Side-chain changes in a nanobody designed against ZapA

The target was cell division protein ZapA from Geothermobacter hydrogeniphilus: MRSPAVKRATQVTILGQPYTVRSDSTPEQIARVADFVNEQLTAVAQAAPTADTRHITVLTLLNIAGSYLELQAEQGGADQRRLQDLIERIDRAEAR

The starting binder was a 117-residue nanobody, numbered sequentially rather than by an antibody scheme: QVQLVESGGGLVQAGDSLRLSCAASGRPLIFYEMGWFRQAPGKERERVASISWAGSRTDYADSVKGRFTISRDNAKRTLYLQMNTLKPEDTAVYYCAAEDLRGTTYWGQGTQVTVSS

Folding the sequences together gives this model.
């Protein structure tokens, strides 16, 4: 049985500031994600000590997104072929 | 799934050094906390050292503090364990472990380290 649609609110601290995250993930999982995010932000801040918080945040987001794209590319050979196959099937159906 | 392959084990004399490596195939390591574990015959597997995603936090079993150093090179997708001043008590199969953000742990096959007196 699915729980009610209302997501749970979990408070996390990012760079010393509290945020409320609404999610069906457990508080433990949310805390682990927050811990990961905090370490990434801290590492970028140490590498760019003159950057302000906004700049550090943008660089960290780009870094995580770039790494996610690497992860998808390595998993995604089969996924990429499936997408390409679907596109070709749609193109053929539309030409009919 | 990440696959982990350990190397660098062998037979050495007490007092010697060894460096273990763990290569991760096909996956960026940034999303994994990493660790080294060991299991001696007839004993339970025990944590030796762990390292956080970017390397800012490390932790060591008391029996290896000051002698072993864990490190990671995310660009090379490799985890290391530098083992100095080896003792016969360090004899074990050493395993690389990676834990993803969901909490799932992936293990390597292990590499044997044997330290003779």
């Amino acid at each position: 049985m699915r729980s009610p649609a209302v997501k749970r609110a979990t408070q996390v601290t990012i760079l010393g500031q509290p945020y409320t995250v609404r999610s069906d993930s457990t508080p433990e999982q949310i805390a682990r994600v927050a811990d990961f995010v905090n370490e990434q932000l801290t590492a970028v801040a140490q590498a760019a000590p003159t950057a302000d918080t906004r700049h550090i945040t943008v660089l960290t987001l780009l870094n995580i997104a770039g790494s996610y794209l690497e992860l998808q590319a390595e998993q995604g050979g089969a996924d990429q072929r499936r997408l390409q196959d679907l596109i070709e099937r749609i193109d053929r159906a539309e030409a009919r | 799934q990440v696959q982990l392959v350990e190397s660098g084990g062998g037979l050495v004399q007490a007092g010697d050094s060894l460096r273990l490596s763990c290569a991760a195939s096909g996956r960026p390591l940034i999303f994994y906390e990493m660790g080294w574990f060991r299991q001696a015959p007839g004993k339970e597997r025990e944590r030796v050292a762990s390292i956080s995603w970017a390397g800012s936090r490390t932790d060591y079993a008391d029996s290896v503090k000051g002698r072993f150093t864990i490190s990671r090179d995310n660009a090379k997708r490799t985890l290391y364990l530098q083992m100095n001043t080896l003792k016969p008590e360090d004899t074990a199969v050493y395993y690389c472990a990676a834990e993803d953000l969901r909490g799932t742990t992936y293990w390597g096959q292990g590499t044997q380290v044997t330290v003779s007196s």

The site lay on ZapA helices. The binder's CDR1 covered a largely hydrophobic patch formed by target F36, I64, S67, Y68 and L71. CDR2 gathered around the acidic target residues D35 and E39, while CDR3 met target Q29, R32 and F36. All structures and binding outcomes here were computed, and none was measured. Each variant was built from, and compared with, the best design so far, called the parent.

The first variant was F31I+S52R. Binder F31 had rested against target F36, I64, S67, Y68 and L71, and S52 had hydrogen-bonded to target E39. Predicted binding was reduced. R52 formed a salt bridge with target D35, but binder R57 lost its own, and I31 found no lasting contact. Isoleucine probably could not span the patch as the ring had, although either substitution could have contributed.

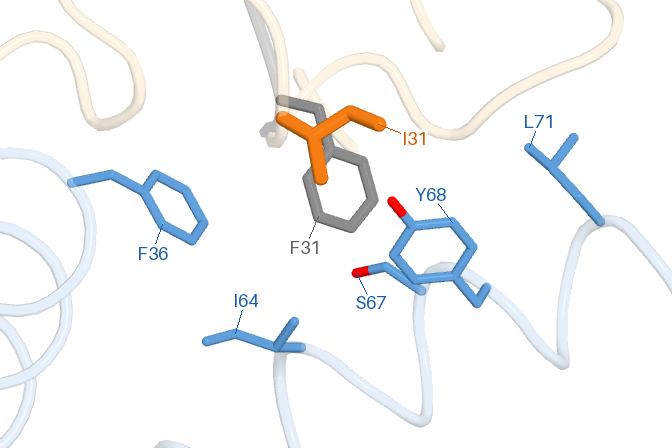
F31I is shown with the old side chain in gray, the new one in orange, and target F36, I64, S67, Y68 and L71 in blue. Here and below, any dashes link polar atoms that lie close in one sampled model; the discussion ignores those that don't recur across predictions.

W53L replaced a CDR2 tryptophan that lay across target R32, D35, F36 and E39, with its backbone hydrogen-bonded to E39. Predicted binding fell sharply, and the variant could not be placed reliably on the target. Leucine is hydrophobic but much smaller, so the broad face of the indole ring was probably what mattered.

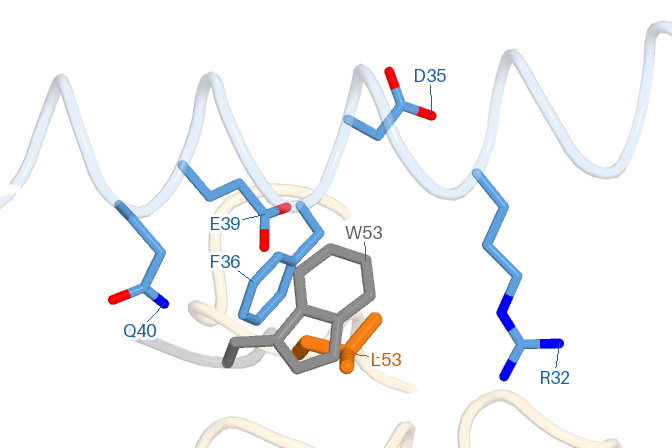
W53L is shown beside target R32, D35, F36, E39 and Q40.

S52Y+L101W changed the serine bonded to target E39 and a CDR3 leucine that touched target F36 and made backbone hydrogen bonds to target Q29 and R32. The pair reduced predicted binding. No dependable pose emerged, so crowding by the larger rings remained only a possible explanation.

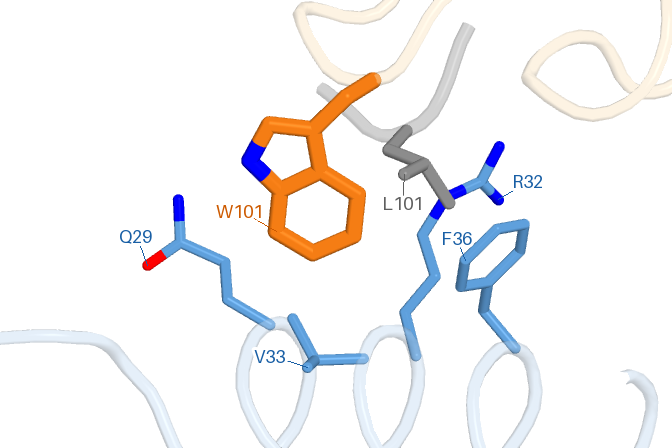
L101W appears with target Q29, R32, V33 and F36.

G103Q added a side chain at a CDR3 position that had no consistent contact with the target. Predicted binding was essentially unchanged, and the parent was kept. Q103 lay against target R32, a reminder that an extra contact need not bring a net gain.

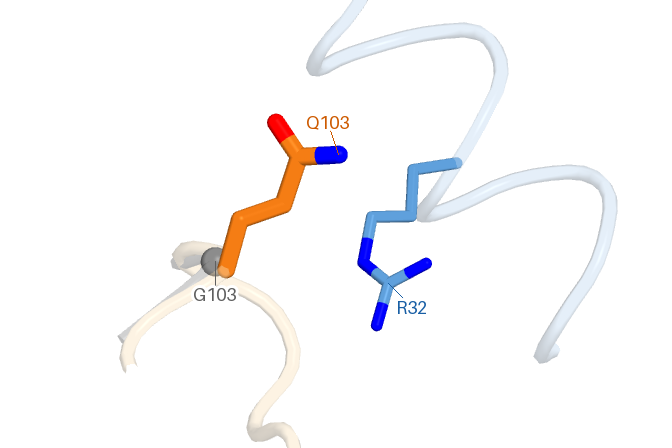
G103Q is drawn next to target R32.

E99F+L101N replaced the glutamate that formed a salt bridge with target R32 and the leucine beside target F36. Predicted binding declined. Neither new residue held a steady contact, and binder G55 lost its backbone hydrogen bond to target E39. A polar asparagine was probably a poor partner for target F36, though its effect could not be separated from that of E99F.

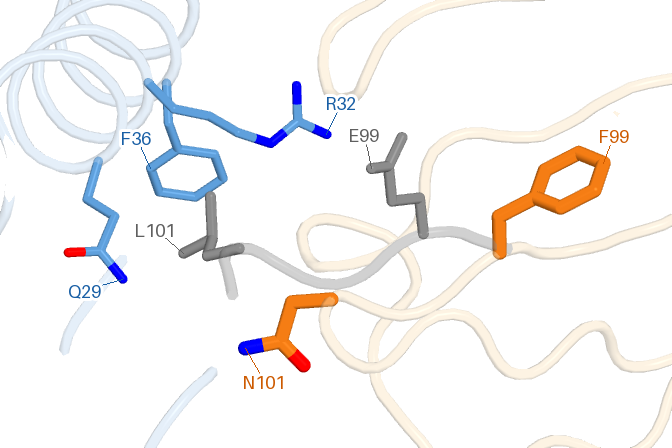
E99F+L101N is shown with target Q29, R32 and F36.

R27Y exchanged a CDR1 arginine that leaned on target L71. This left predicted binding about the same, and the substitution was not kept. Y27 still touched target L71, apparently standing in for the nonpolar part of arginine. Elsewhere, binder W53 traded packing for a hydrogen bond at target D35, while binder I30 lost contact with target F36 and Q40.

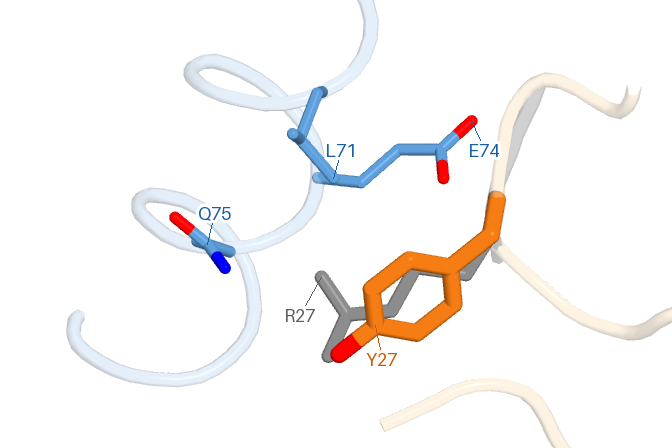
R27Y appears beside target L71, E74 and Q75.

R27T+I30S+L101S placed small hydroxyl-bearing residues in CDR1 and CDR3. R27 had touched target L71, I30 had touched target F36, Q40 and S67, and L101 had also met target F36. Predicted binding was reduced, and the pose was uncertain. Loss of hydrophobic surface at binder positions 30 and 101 was a plausible cause, but no substitution was isolated.

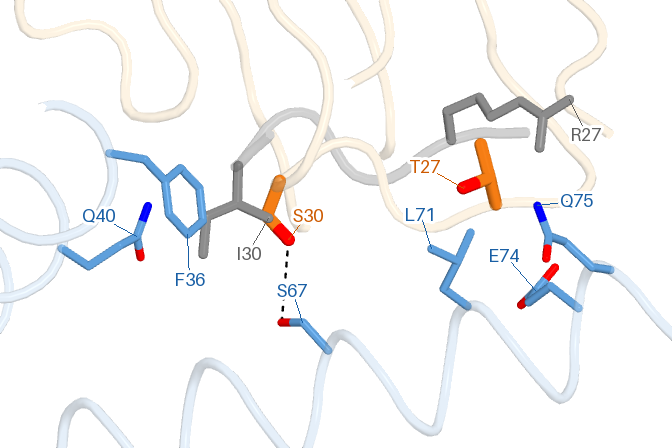
R27T+I30S is drawn with target F36, Q40, S67, L71, E74 and Q75.

L101I swapped the leucine against target F36 for its isomer, moving the branch closer to the backbone. The result was reduced predicted binding. I101 touched target R32, V33 and F36 but lacked the backbone hydrogen bond to target Q29, and binder I30 lost contact with target F36 and Q40. Side-chain shape seemed to matter here even when size and hydrophobicity were preserved.

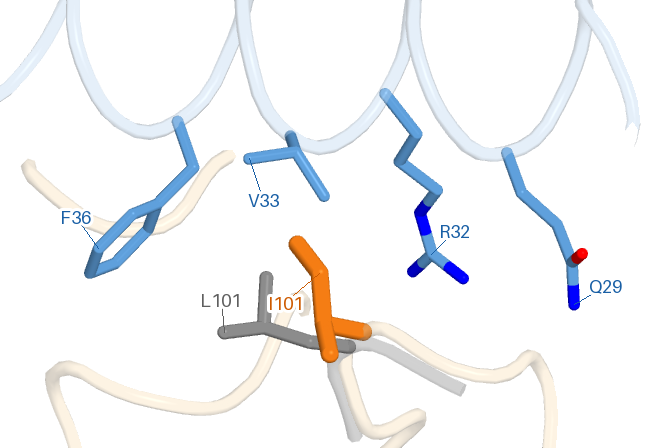
L101I is shown among target Q29, R32, V33 and F36.

E33D+S52K+D100V altered a set of polar contacts. Binder E33 had formed a salt bridge with target R32, the backbone of D100 had bonded to that same arginine, and S52 had bonded to target E39. Predicted binding was greatly reduced, with no trustworthy pose to inspect. Aspartate may have been too short to reach its partner, or lysine too long to replace serine, despite its complementary charge.

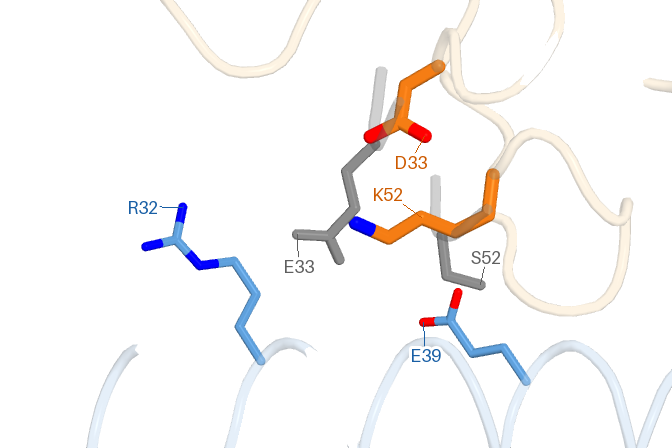
E33D+S52K appears with target R32 and E39.

In G55L+S56G+G103N, the CDR2 substitutions fell on residues whose backbones hydrogen-bonded to target E39, as did the S56 side chain. G103 had no regular partner. Predicted binding dropped steeply, and the binder's placement was unresolved. Glycine permits backbone angles that other residues disfavor, so moving it within the loop may have distorted the turn around target E39.

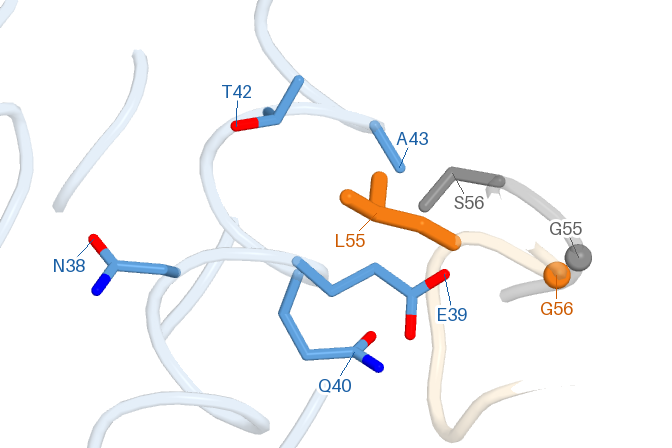
G55L+S56G is superimposed on the parent's pose, near target N38, E39, Q40, T42 and A43.

G26R+S56H+E99R involved all three loops. G26 had only grazed target E74, S56 had bonded to target E39, and E99 had paired with target R32. Predicted binding improved, and this variant became the parent. H56 hydrogen-bonded to target E39 and Q46 and lay against target T42 and A43, while R26 still only grazed target E74. R99 put a positive charge beside target R32, and binder F31 lost contact with target Y68 and L71. The longer reach of histidine along the helix was the likeliest benefit, though it was not tested alone. The salt bridge from position 99 was evidently dispensable in this combination.

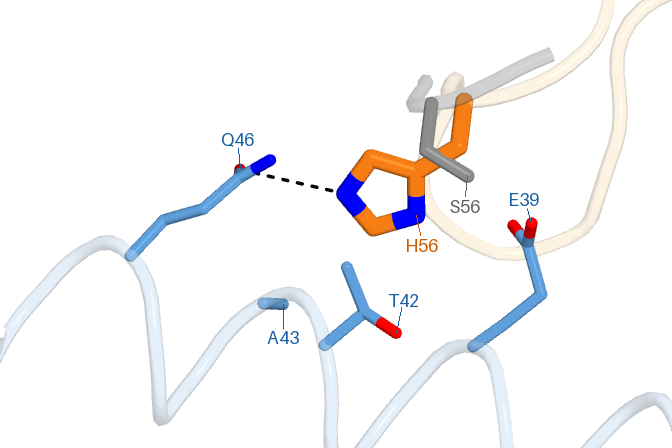
S56H is shown with target E39, T42, A43 and Q46.

R26W+G103P changed residues at the margins, where R26 made glancing contact with target E74 and G103 with target R32. The pair improved predicted binding, and both were carried forward. W26 settled against target E74, whereas P103 stayed peripheral. Binder F31 regained target Y68, and binder L101 now rested on target R32. The indole may have added useful surface and proline may have stiffened CDR3, but their shares were unknown.

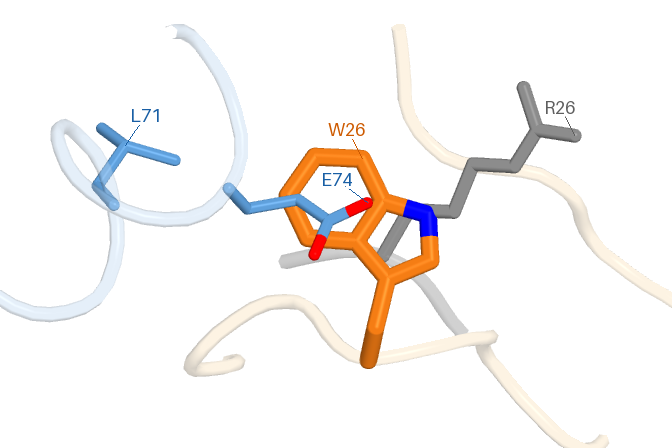
R26W is drawn near target L71 and E74, with the parent superimposed on the variant's pose.

W26L+R99H+P103L replaced the tryptophan on target E74, along with the arginine and proline near target R32. Predicted binding was reduced. L103 lay against target R32, but H99 scarcely reached it, L26 only brushed target E74, and binder I30 lost target Q40. Any relief of charge repulsion was apparently outweighed, perhaps by loss of the indole or of proline's rigidity.

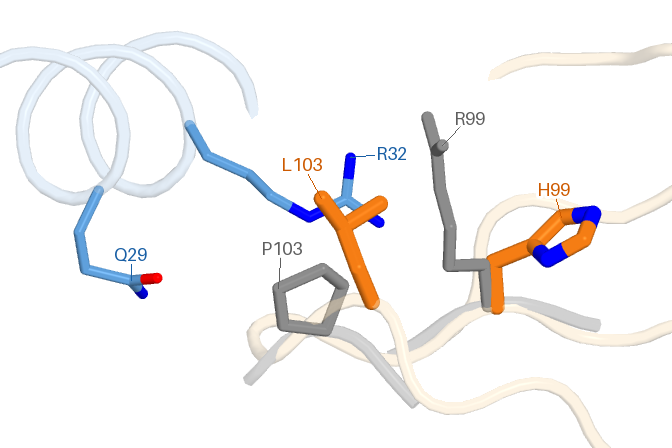
R99H+P103L appears beside target Q29 and R32.

F31P+L101I changed two binder residues that shared target F36. F31 also touched target S67, Y68 and L71, and L101 also touched target R32 and V33. A large reduction in predicted binding followed, without a reliable pose. L101I had already been unfavorable in an earlier parent, and proline probably added to the cost by removing the aromatic ring and constraining the CDR1 backbone.

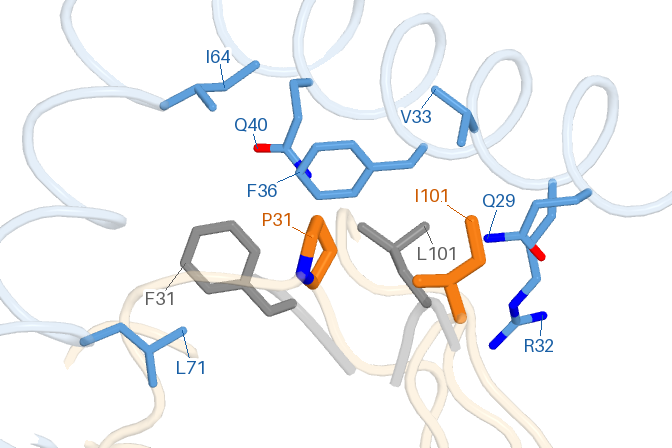
F31P+L101I is overlaid on the parent's pose, with target Q29, R32, V33, F36, Q40, I64 and L71.

F31L changed only the phenylalanine lying against target F36, S67, Y68 and L71. Predicted binding weakened. L31 kept target F36 and S67 but did not reach Y68 or L71, and neighboring binder I30 lost target S67. This single substitution supported the idea that the patch called for the length and flat face of an aromatic ring.

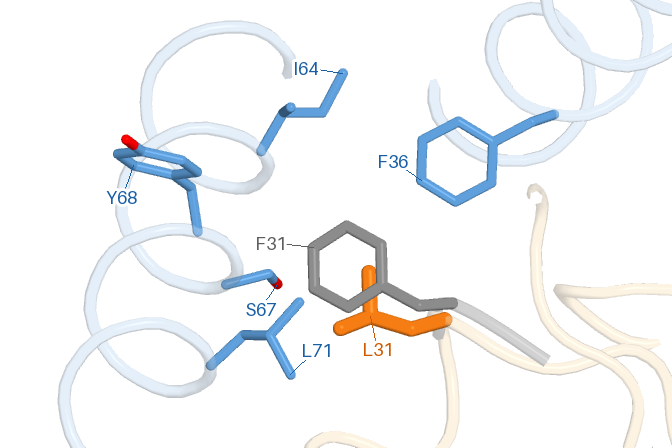
F31L is shown against target F36, I64, S67, Y68 and L71.

L101F put a ring in place of the leucine that contacted target R32, V33 and F36 and bonded through its backbone to target Q29. It reduced predicted binding. F101 retained target V33 and F36 but lost both the R32 contact and the hydrogen bond. As with isoleucine, a different shape probably shifted the loop's backbone.

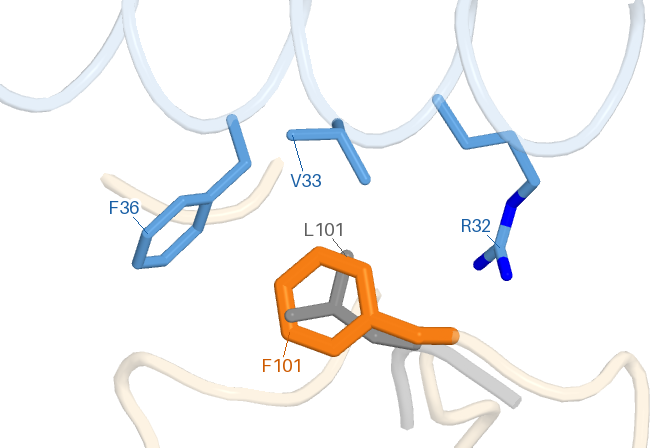
L101F appears with target R32, V33 and F36.

R27W+G55R replaced the arginine on target L71 and the glycine whose backbone bonded to target E39. Predicted binding was much reduced, and no convincing pose was found. An aromatic residue had been tolerated at binder position 27, while both variants that replaced G55 fared very poorly. That pointed toward the glycine without proving it responsible.

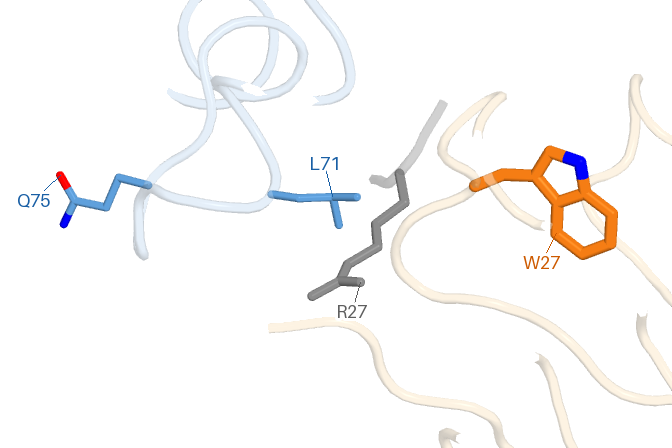
R27W is drawn beside target L71 and Q75.

R27S shortened the same arginine, which still rested on target L71. Predicted binding was improved, and the substitution was kept. S27 gave up that contact and made a backbone hydrogen bond to target E74. Binder Q1 and W26 gained backbone hydrogen bonds to target Q75, and W26 also reached target A78. The smaller side chain probably let this stretch of CDR1 sit closer to the helix.

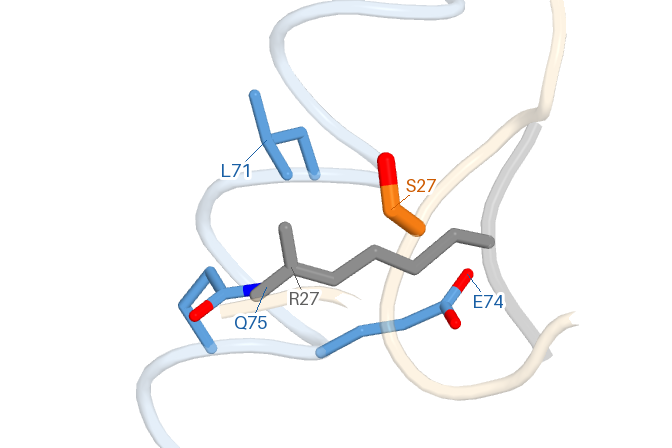
R27S is shown with target L71, E74 and Q75.

That variant was the best overall and differed from the start by G26W+R27S+S56H+E99R+G103P. Its predicted binding was greatly improved over the starting design, and its interface was modelled with confidence.

Its sequence was: QVQLVESGGGLVQAGDSLRLSCAASWSPLIFYEMGWFRQAPGKERERVASISWAGHRTDYADSVKGRFTISRDNAKRTLYLQMNTLKPEDTAVYYCAARDLRPTTYWGQGTQVTVSS

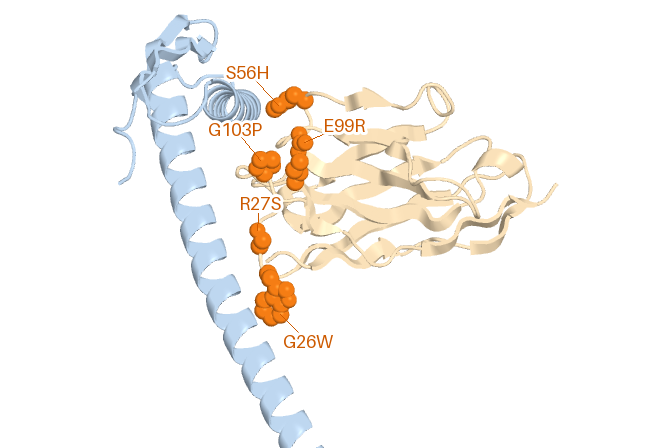
The whole final complex is shown with the target in pale blue, the binder in pale orange, and side chains that differ from the start as orange spheres.

Taken together, the predictions favored a closely fitted hydrophobic core around target F36. Single substitutions supported phenylalanine at binder position 31, tryptophan at 53 and leucine at 101. Beside this core, the favored designs kept S52 and G55 in a CDR2 turn that surrounded target E39 with hydrogen bonds, along with salt bridges from binder E33 to target R32 and from binder R57 to target D35.

The predicted gains appeared to come at the edges: histidine at binder position 56 reaching target Q46, tryptophan at 26 lying along target E74, A78 and R81, and a small serine at 27 allowing backbone hydrogen bonds. Of these, only the serine was tested alone. R99 and P103 arrived with other substitutions and had no demonstrated benefit of their own.

The predictions disfavored shrinking the binder's aromatic residues at 31 and 53 or reshaping L101, even conservatively. On the weaker evidence of combined substitutions, they also argued against bulky residues at 52, polar residues at 101 and replacement of G55.